# Refining a minibinder against a DUF3788 family protein

A tryptophan in a loop of the target, a DUF3788 family protein from Lachnospiraceae, offers a binder both a broad ring to lean on and a backbone to hydrogen-bond with. Tyrosines and lysines make up much of the remaining site. All structures and binding outcomes here are computational estimates, and none has been measured.

Target sequence: MAKSIYLEKAMLSDELTLAVEVSGYKQQWDEIIRYLAETYVDFSQEWKYYGKAWGWTLMLKSKSKTLCYITPAQEYFQVSVIFNDKGRALAAAYDLPETVLQAVEASKSNPKNIPYDFDIRTNTDTDIAKRLIEIRSKT

Starting minibinder, 76 residues: SAEQQLERLVLLVLMLIFDGVGDEMSEEEVEEQAFEFLRQKGRRIGERVVRIALDIVEDPVERRVLRRVLRRVRAQ

Modelled complex:
């Protein structure tokens, strides 16, 4: 998980949301939120604080299942997705770029419950992230 | 560095707590997973990690789970 640009514990959720609204990656951020809200039942979002070393990260859920985490960085944001063995196997059946498939497979070496981290800088990255989240949602 | 490793362990514990204390896992299941993770790191490091996590977390349910983990880490 990337280090958030928002490190102060005293920040409020409205302040965090507003900071994203004025960022250079707002379009891609809003696209992912809109997609998740339209696609998943009982969609919810909650800003979580991970201490001064890591800062604020947005946790996104469908009902009780965490779909992903989104961490704002300086000129991009990161989508983090937890895969199990079923998810990694399902990813191989998706039409994903070879570099992404190799990185998802390599994530099996991560400690248990450690997400696969994927950087969002372009609209193409947004499309890939939607696929990663869909895989997570089914496994 | 040792400090960077400690920060990483705190991150991992917080991810476990935040993801688990939602609706999918019981408090007992989250406590057990966090304790098993920290037991492998030893009492000194495990205690330090949980105390730092308690300085960060404000939610009463999450704090309750962390206090139970701390008690078990100290008792090992």
């Amino acid at each position: 998980m990337a280090k958030s640009i928002y490190l102060e514990k005293a920040m409020l959720s409205d302040e965090l949301t507003l900071a994203v609204e004025v960022s250079g990656y707002k379009q891609q951020w809003d696209e992912i939120i809109r997609y998740l809200a339209e696609t998943y039942v009982d969609f919810s979002q909650e800003w979580k604080y991970y201490g001064k070393a890591w800062g604020w990260t947005l946790m996104l859920k469908s009902k009780s299942k965490t779909l992903c985490y989104i961490t704002p960085a300086q000129e991009y944001f990161q989508v983090s997705v937890i895969f199990n063995d079923k998810g990694r196997a399902l990813a191989a059946a998706y039409d994903l770029p070879e570099t992404v498939l190799q990185a998802v497979e390599a994530s099996k070496s991560n400690p248990k419950n450690i997400p696969y981290d994927f950087d969002i800088r372009t609209n193409t990255d947004t499309d890939i992230a939607k696929r990663l989240i869909e895989i997570r949602s089914k496994t | 560095s040792a400090e960077q490793q400690l920060e990483r362990l705190v991150l991992l514990v917080l991810m476990l707590i935040f993801d688990g204390v939602g609706d999918e896992m019981s408090e007992e299941e989250v406590e057990e997973q966090a304790f098993e993770f920290l037991r492998q790191k030893g009492r000194r490091i495990g205690e330090r990690v949980v105390r730092i996590a308690l300085d960060i977390v404000e939610d009463p349910v999450e704090r309750r789970v962390l206090r139970r983990v701390l008690r078990r880490v100290r008792a090992q």

The binder's first helix runs across target Trp54, Tyr50 and Tyr69 toward Thr66, while its third and fourth helices and their connecting loop reach target Lys9 and the strand around Tyr49. Each candidate is made from, and compared with, the current lead, meaning the best design so far.

## 1. p.Phe18His

Binder Phe18, in the first helix, rests against target Lys48 and Tyr50. Histidine gives a predicted loss. It keeps both neighbours and hydrogen-bonds to the backbone of target Tyr49, and polar contacts form elsewhere, but these apparently cannot compensate for a smaller, less hydrophobic ring.

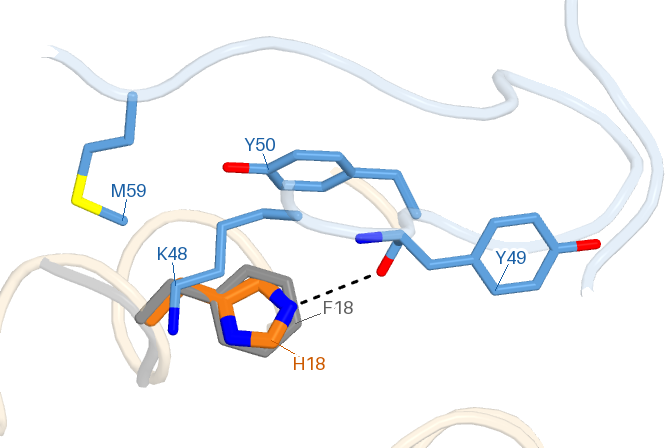
The p.Phe18His change, with the old side chain gray, the new one orange, and target Lys48, Tyr49, Tyr50 and Met59 blue. Dashes in these pictures mark polar contacts in a single prediction; some don't hold up in repeat predictions, and the text doesn't count them.

## 2. p.Leu11Val/p.Gln33Ser

Binder Leu11, in the first helix, sits among target Met1, Tyr50 and Trp54, while Gln33, in the second, grazes target Asn113. The modelled interface deteriorates sharply. Val11 no longer reaches Met1, and Ser33 only brushes target Lys112. Valine may fill its space poorly, although the two changes cannot be separated.

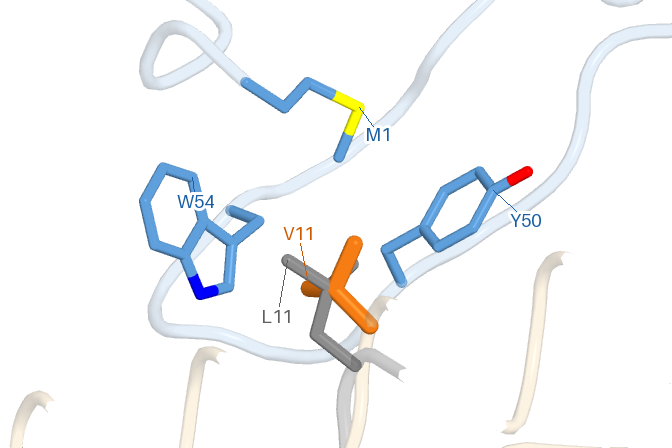
The p.Leu11Val change beside target Met1, Tyr50 and Trp54.

## 3. p.Arg8Pro/p.Asp23Leu

In the binder's first helix, Arg8 skims target Trp54 and Asp23 lies against target Ser64. Changing both brings a predicted loss. Neither new residue holds a steady contact, and binder Met15 leaves target Tyr50. Proline tends to disrupt helices and leucine removes a charge near a polar surface, so either could be responsible.

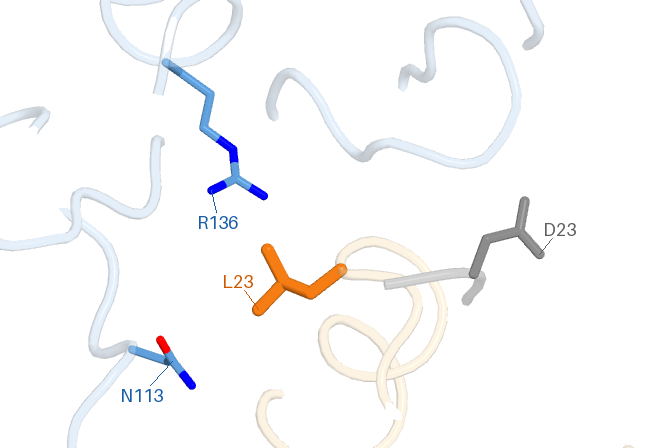
The p.Asp23Leu change with target Asn113 and Arg136, the old binder superimposed on the new pose.

## 4. p.Glu62Trp

Glu62, in the binder's fourth helix, forms a salt bridge with target Lys48. With tryptophan there, the modelled interface deteriorates. The ring finds no stable partner, and binder Ile56 loses its backbone hydrogen bond to target Lys9. Giving up a charge pair for unused bulk probably explains the result.

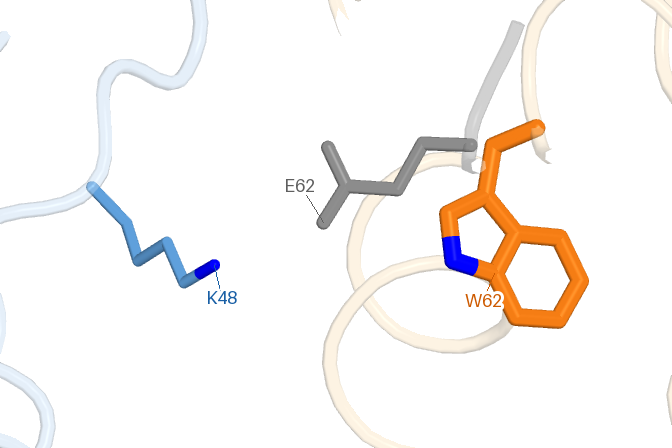
The p.Glu62Trp change beside target Lys48.

## 5. p.Leu11Met

Methionine replaces binder Leu11, which contacts target Met1, Tyr50 and Trp54. Predicted binding is essentially unchanged, and leucine stays. Met11 holds Met1 and Trp54 but not Tyr50, suggesting that a flexible, unbranched chain can fit about as well without that tyrosine.

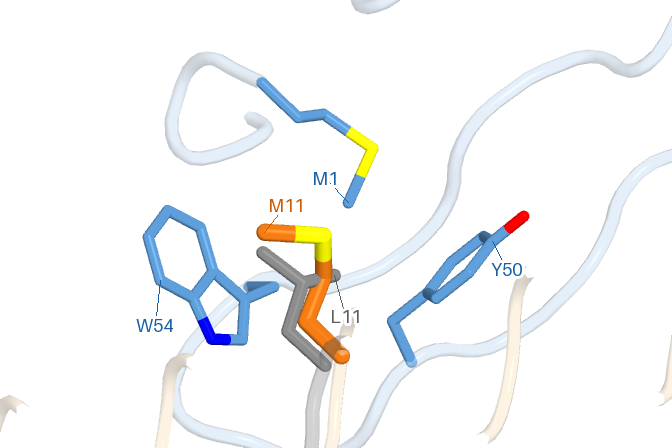
The p.Leu11Met change among target Met1, Tyr50 and Trp54.

## 6. p.Glu24Asp

Binder Glu24, in the loop after the first helix, lightly touches target Ser64 and Lys65. Shortening it leaves the modelled interface about as good, and the change is not kept. Asp24 still brushes Ser64, consistent with a peripheral position that tolerates a conservative swap. Binder Met15 leaves target Tyr50 here too, so that contact seems dispensable.

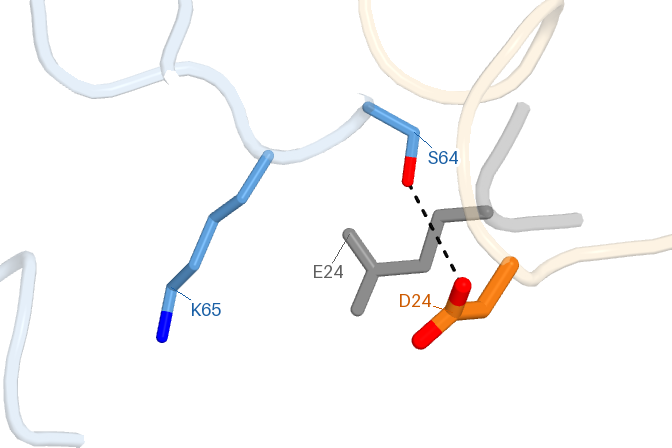
The p.Glu24Asp change near target Ser64 and Lys65.

## 7. p.Leu11Ile

Binder Leu11, set against target Met1, Tyr50 and Trp54, becomes its isomer isoleucine. A large predicted loss follows. Ile11 keeps Met1 and Trp54, but binder Glu7 loses its backbone hydrogen bond to Trp54. Methionine also gave up Tyr50, at no evident cost, so the likelier problem is branching next to the backbone, a feature isoleucine shares with valine.

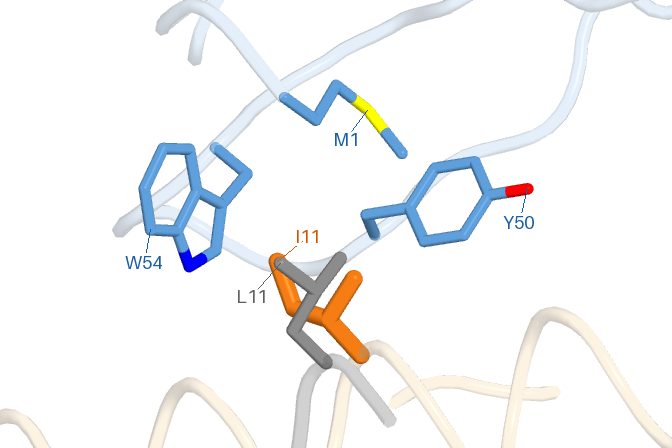
The p.Leu11Ile change with target Met1, Tyr50 and Trp54.

## 8. p.Ile56Leu

Ile56, in the binder's third helix, covers target Tyr49, Tyr50 and Gly51 and makes a backbone hydrogen bond to target Lys9. The modelled interface deteriorates with leucine. That bond survives, but the Tyr50 contact goes, as does the bond from binder Glu7 to target Trp54. Here isoleucine's shape appears to be the better fit.

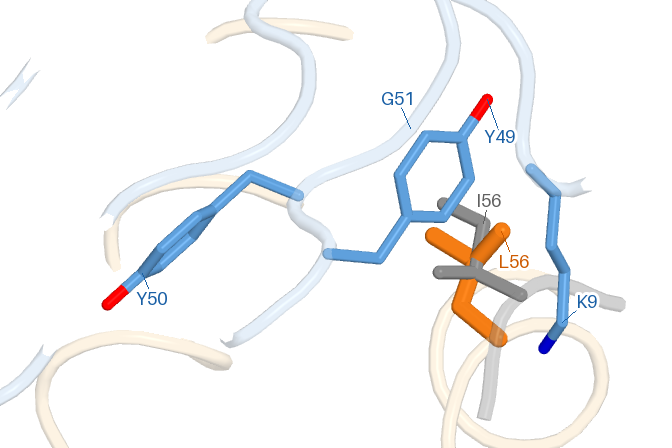
The p.Ile56Leu change beside target Lys9, Tyr49, Tyr50 and Gly51.

## 9. p.Asp55Tyr

Binder Asp55, also in the third helix, makes only glancing contact with target Lys9. Tyrosine produces a predicted loss. It engages Lys9 just as faintly, and the contacts do not explain the result.

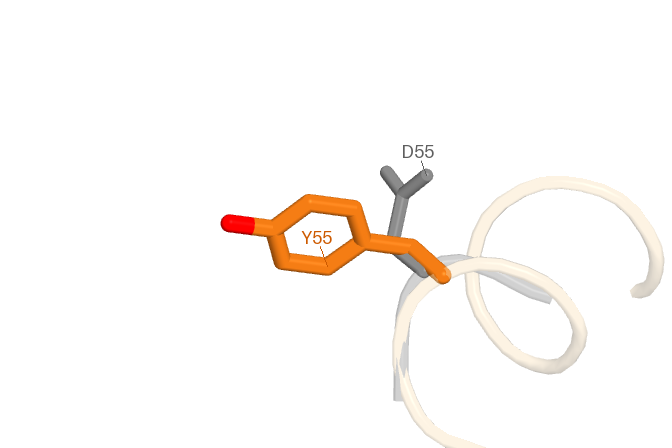
The p.Asp55Tyr change, with no target residue close enough to be drawn.

## 10. p.Asp19Leu

Asp19, in the binder's first helix, hydrogen-bonds to target Thr66. Leucine yields neither a predicted gain nor a loss, so the current lead stands. Leu19 nestles against target Thr66 and Ile82, and binder Gly22 gains a backbone hydrogen bond to target Lys61. These additions may roughly repay the lost bond.

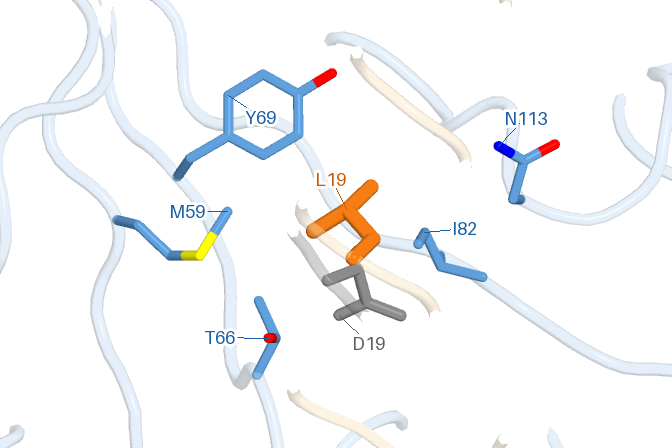
The p.Asp19Leu change among target Met59, Thr66, Tyr69, Ile82 and Asn113.

## 11. p.Arg8Trp

Binder Arg8, which scarcely reaches target Trp54, becomes tryptophan. The modelled interface holds level, and the change is set aside. Trp8 does settle against Trp54, but the added packing evidently offers little net benefit.

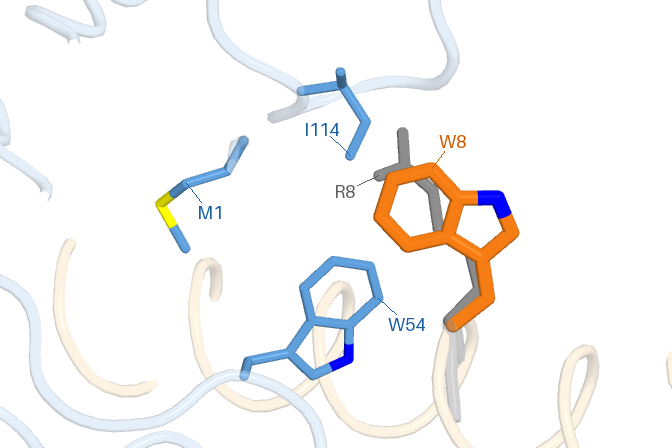
The p.Arg8Trp change near target Met1, Trp54 and Ile114.

## 12. p.Leu11Gln

Glutamine replaces binder Leu11 amid target Met1, Tyr50 and Trp54. The result is a predicted gain, and this candidate becomes the current lead. Gln11 lies against Met1 and Trp54 and hydrogen-bonds to the Met1 backbone. Elsewhere, binder Arg8 closes on Trp54, binder Leu16 meets target Asn113, and binder Asp19 bonds to target Tyr69. Methionine had similar reach and the same packing partners without a gain, which points to the amide's hydrogen bond as the likely advantage.

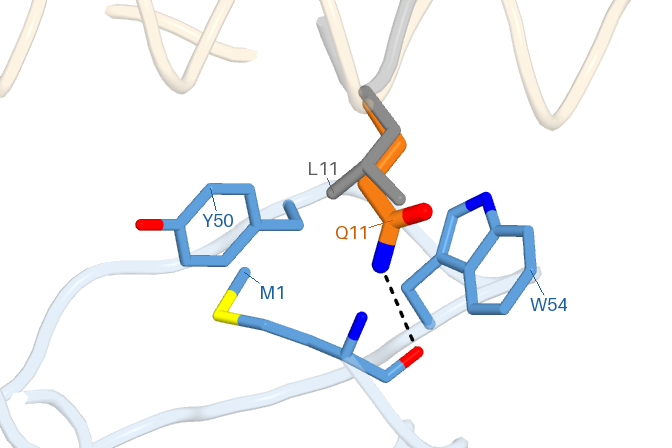
The p.Leu11Gln change beside target Met1, Tyr50 and Trp54.

## 13. p.Arg8Glu/p.Gly22Ala

Binder Arg8 now rests on target Trp54, while Gly22, late in the same helix, hardly touches target Lys61 and Ser64. The modelled interface improves, and both changes join Gln11 in the current lead. Glu8 stays on Trp54, and Ala22 fits against target Met59 and Lys61, with a backbone hydrogen bond to the latter. Binder Asp23 also gains hydrogen bonds to target Thr66. Alanine may fill a gap and steady the helix, and glutamate may suit the lysine-rich site, but neither can be credited alone.

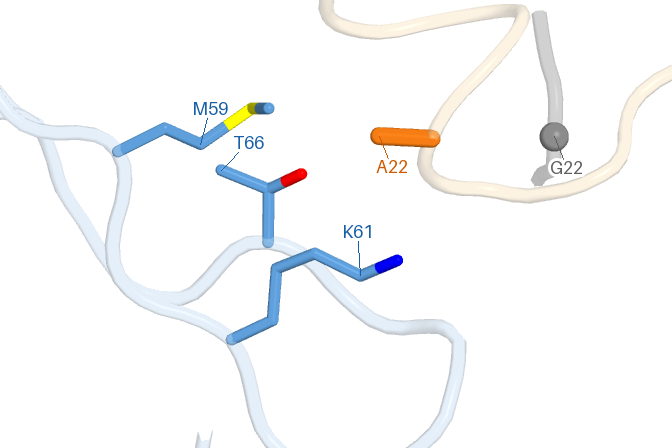
The p.Gly22Ala change with target Met59, Lys61 and Thr66.

## 14. p.Asp19Thr

In the current lead, binder Asp19 hydrogen-bonds to target Thr66 and Tyr69. Threonine delivers a predicted gain and is carried forward. Thr19 bonds to Tyr69 through both side chain and backbone and touches target Ile82, while binder Gln11 picks up target Tyr50. With a hydroxyl and a methyl group, threonine plausibly combines the hydrogen bonding of aspartate with the packing seen for leucine.

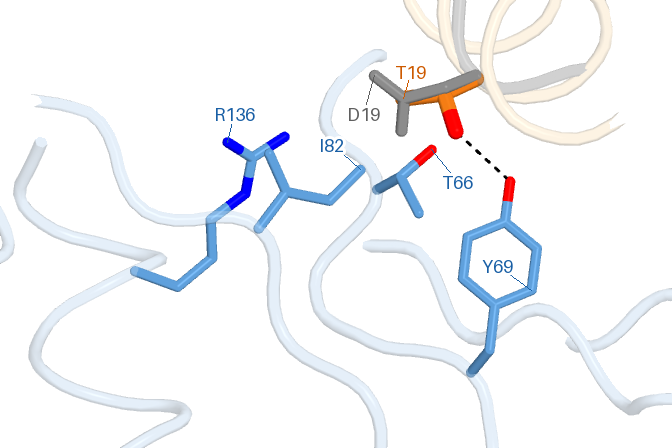
The p.Asp19Thr change among target Thr66, Tyr69, Ile82 and Arg136.

## 15. p.Ile56Val/p.Glu58Ile

Binder Ile56 spans target Tyr49 to Gly51 and bonds to target Lys9, which also forms a salt bridge with Glu58 in the adjoining binder loop. This candidate suffers a large predicted loss. Val56 gives up Tyr49 and the backbone hydrogen bond, and Ile58 touches Lys9 without pairing with its charge. Stripping the lysine of these polar partners is a likely cause, with each change's share unknown.

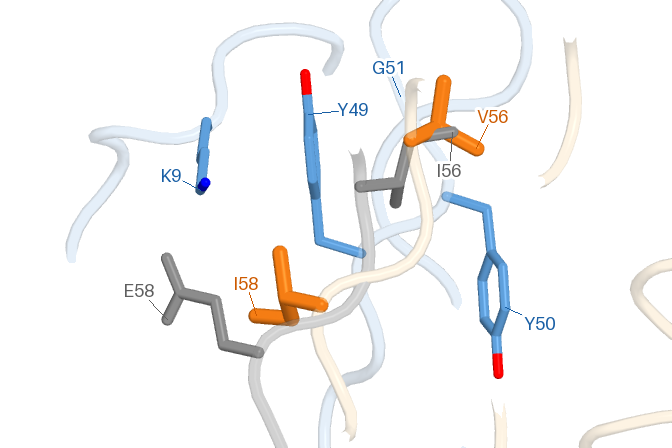
The p.Ile56Val/p.Glu58Ile changes beside target Lys9, Tyr49, Tyr50 and Gly51.

## 16. p.Leu14Phe/p.Glu62Lys

Binder Leu14, in the first helix, leans on target Tyr50, and binder Glu62 pairs with target Lys48. The modelled interface deteriorates severely. No reliable binding arrangement emerges, so new contacts cannot be assigned. Phenylalanine might crowd Tyr50, and lysine might repel Lys48, in keeping with the earlier loss when Glu62 was replaced.

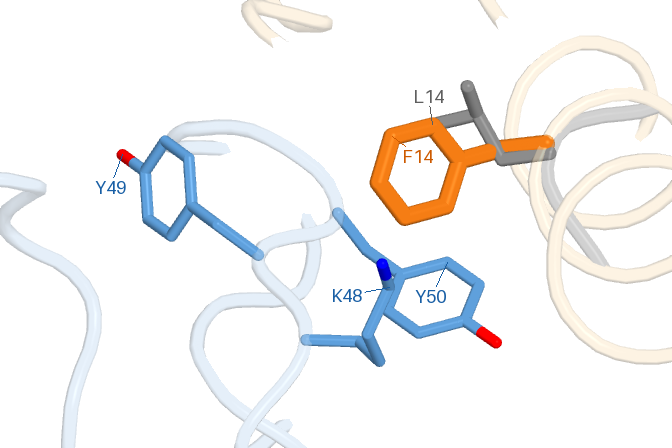
The p.Leu14Phe change with target Lys48, Tyr49 and Tyr50, the candidate superimposed on the earlier design's pose.

## 17. p.Glu24Ser/p.Glu58Val

Both changes remove glutamates from binder loops: Glu24 lies against target Ser64, and Glu58 pairs with target Lys9. The predicted loss is large. The binder shifts, with Ser24 hydrogen-bonding to target Arg136 and the Thr66 backbone, and Val58 meeting target Lys9, Tyr49 and Trp56. Binder Glu7 meanwhile lets go of target Ala53 and Trp54. The new contacts apparently cannot replace that grip and the salt bridge, though either change could drive the shift.

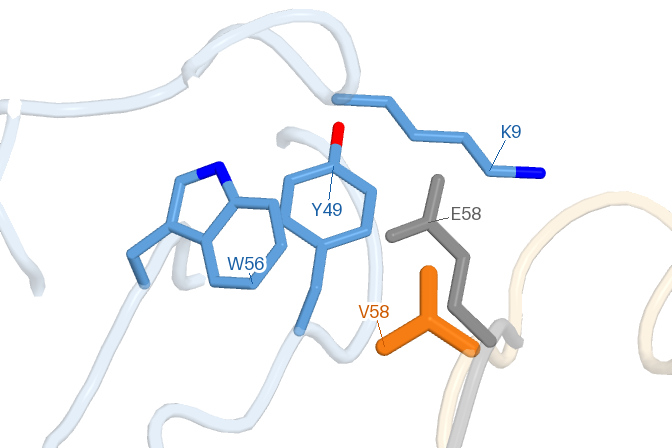
The p.Glu58Val change with target Lys9, Tyr49 and Trp56, the old binder superimposed on the new pose.

## 18. p.Leu16Phe

Leu16, in the binder's first helix, touches Asn113 in a target loop. With phenylalanine, the modelled interface deteriorates markedly. Phe16 makes no lasting contact, binder Gln11 loses its bond to the target Met1 backbone, and binder Glu7 stops packing against target Trp54. The rigid ring may fit poorly and unsettle the helix farther along.

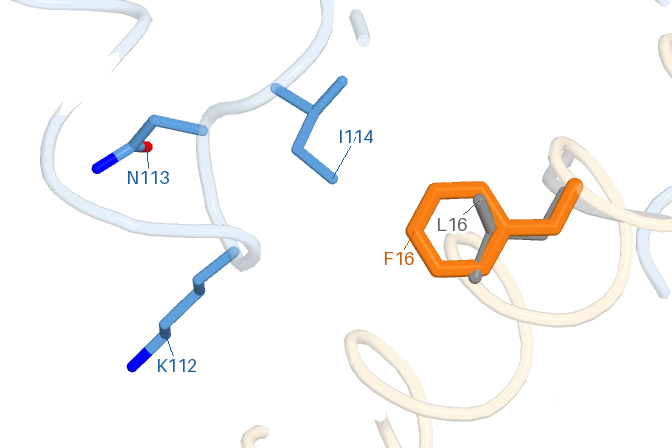
The p.Leu16Phe change near target Lys112, Asn113 and Ile114.

## The final design and what the target favors

The best design is candidate 14, which carries p.Arg8Glu/p.Leu11Gln/p.Asp19Thr/p.Gly22Ala. It shows a large predicted gain over the start, and its interface is modelled with confidence.

Final sequence: SAEQQLEELVQLVLMLIFTGVADEMSEEEVEEQAFEFLRQKGRRIGERVVRIALDIVEDPVERRVLRRVLRRVRAQ

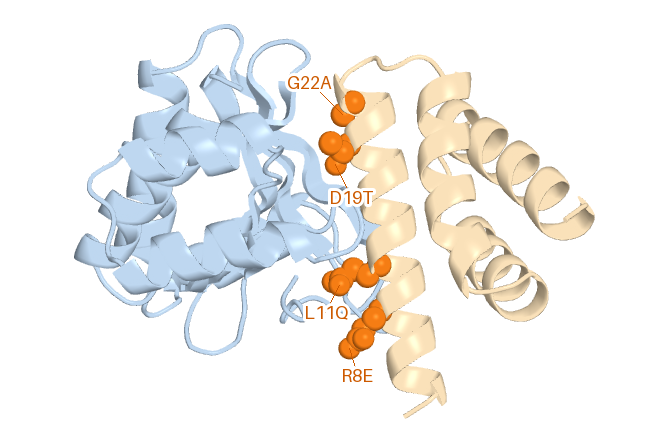
The final complex, with the target pale blue, the binder pale orange, and side chains that differ from the start as orange spheres.

The predictions favor a first helix that mixes hydrophobic packing with well-placed hydrogen bonds. Binder position 11 does best with glutamine, which lies against target Trp54 while bonding to the Met1 backbone, and position 19 with threonine, which serves both target Tyr69 and Ile82. Binder Glu8 and Ala22 are favored as a pair. Phenylalanine is preferred at binder position 18, over target Lys48 and Tyr50, and leucine at 16, beside target Asn113. Binder Leu14 and Met15 add packing, while Glu7 and Asp23 tie the helix to target Trp54 and to target Thr66 and Arg136, respectively.

Beyond that helix, the models favor binder Ile56 against target Tyr49 to Gly51, with acidic residues at binder positions 58 and 62 facing target Lys9 and Lys48, although position 58 was only changed in combination. They disfavor removing those charges, branching next to the backbone at binder position 11, and aromatic bulk at 16, 55 or 62. The side chains predicted to suit this target match both its local shape and its polar partners, while leaving the neighbouring anchors in place.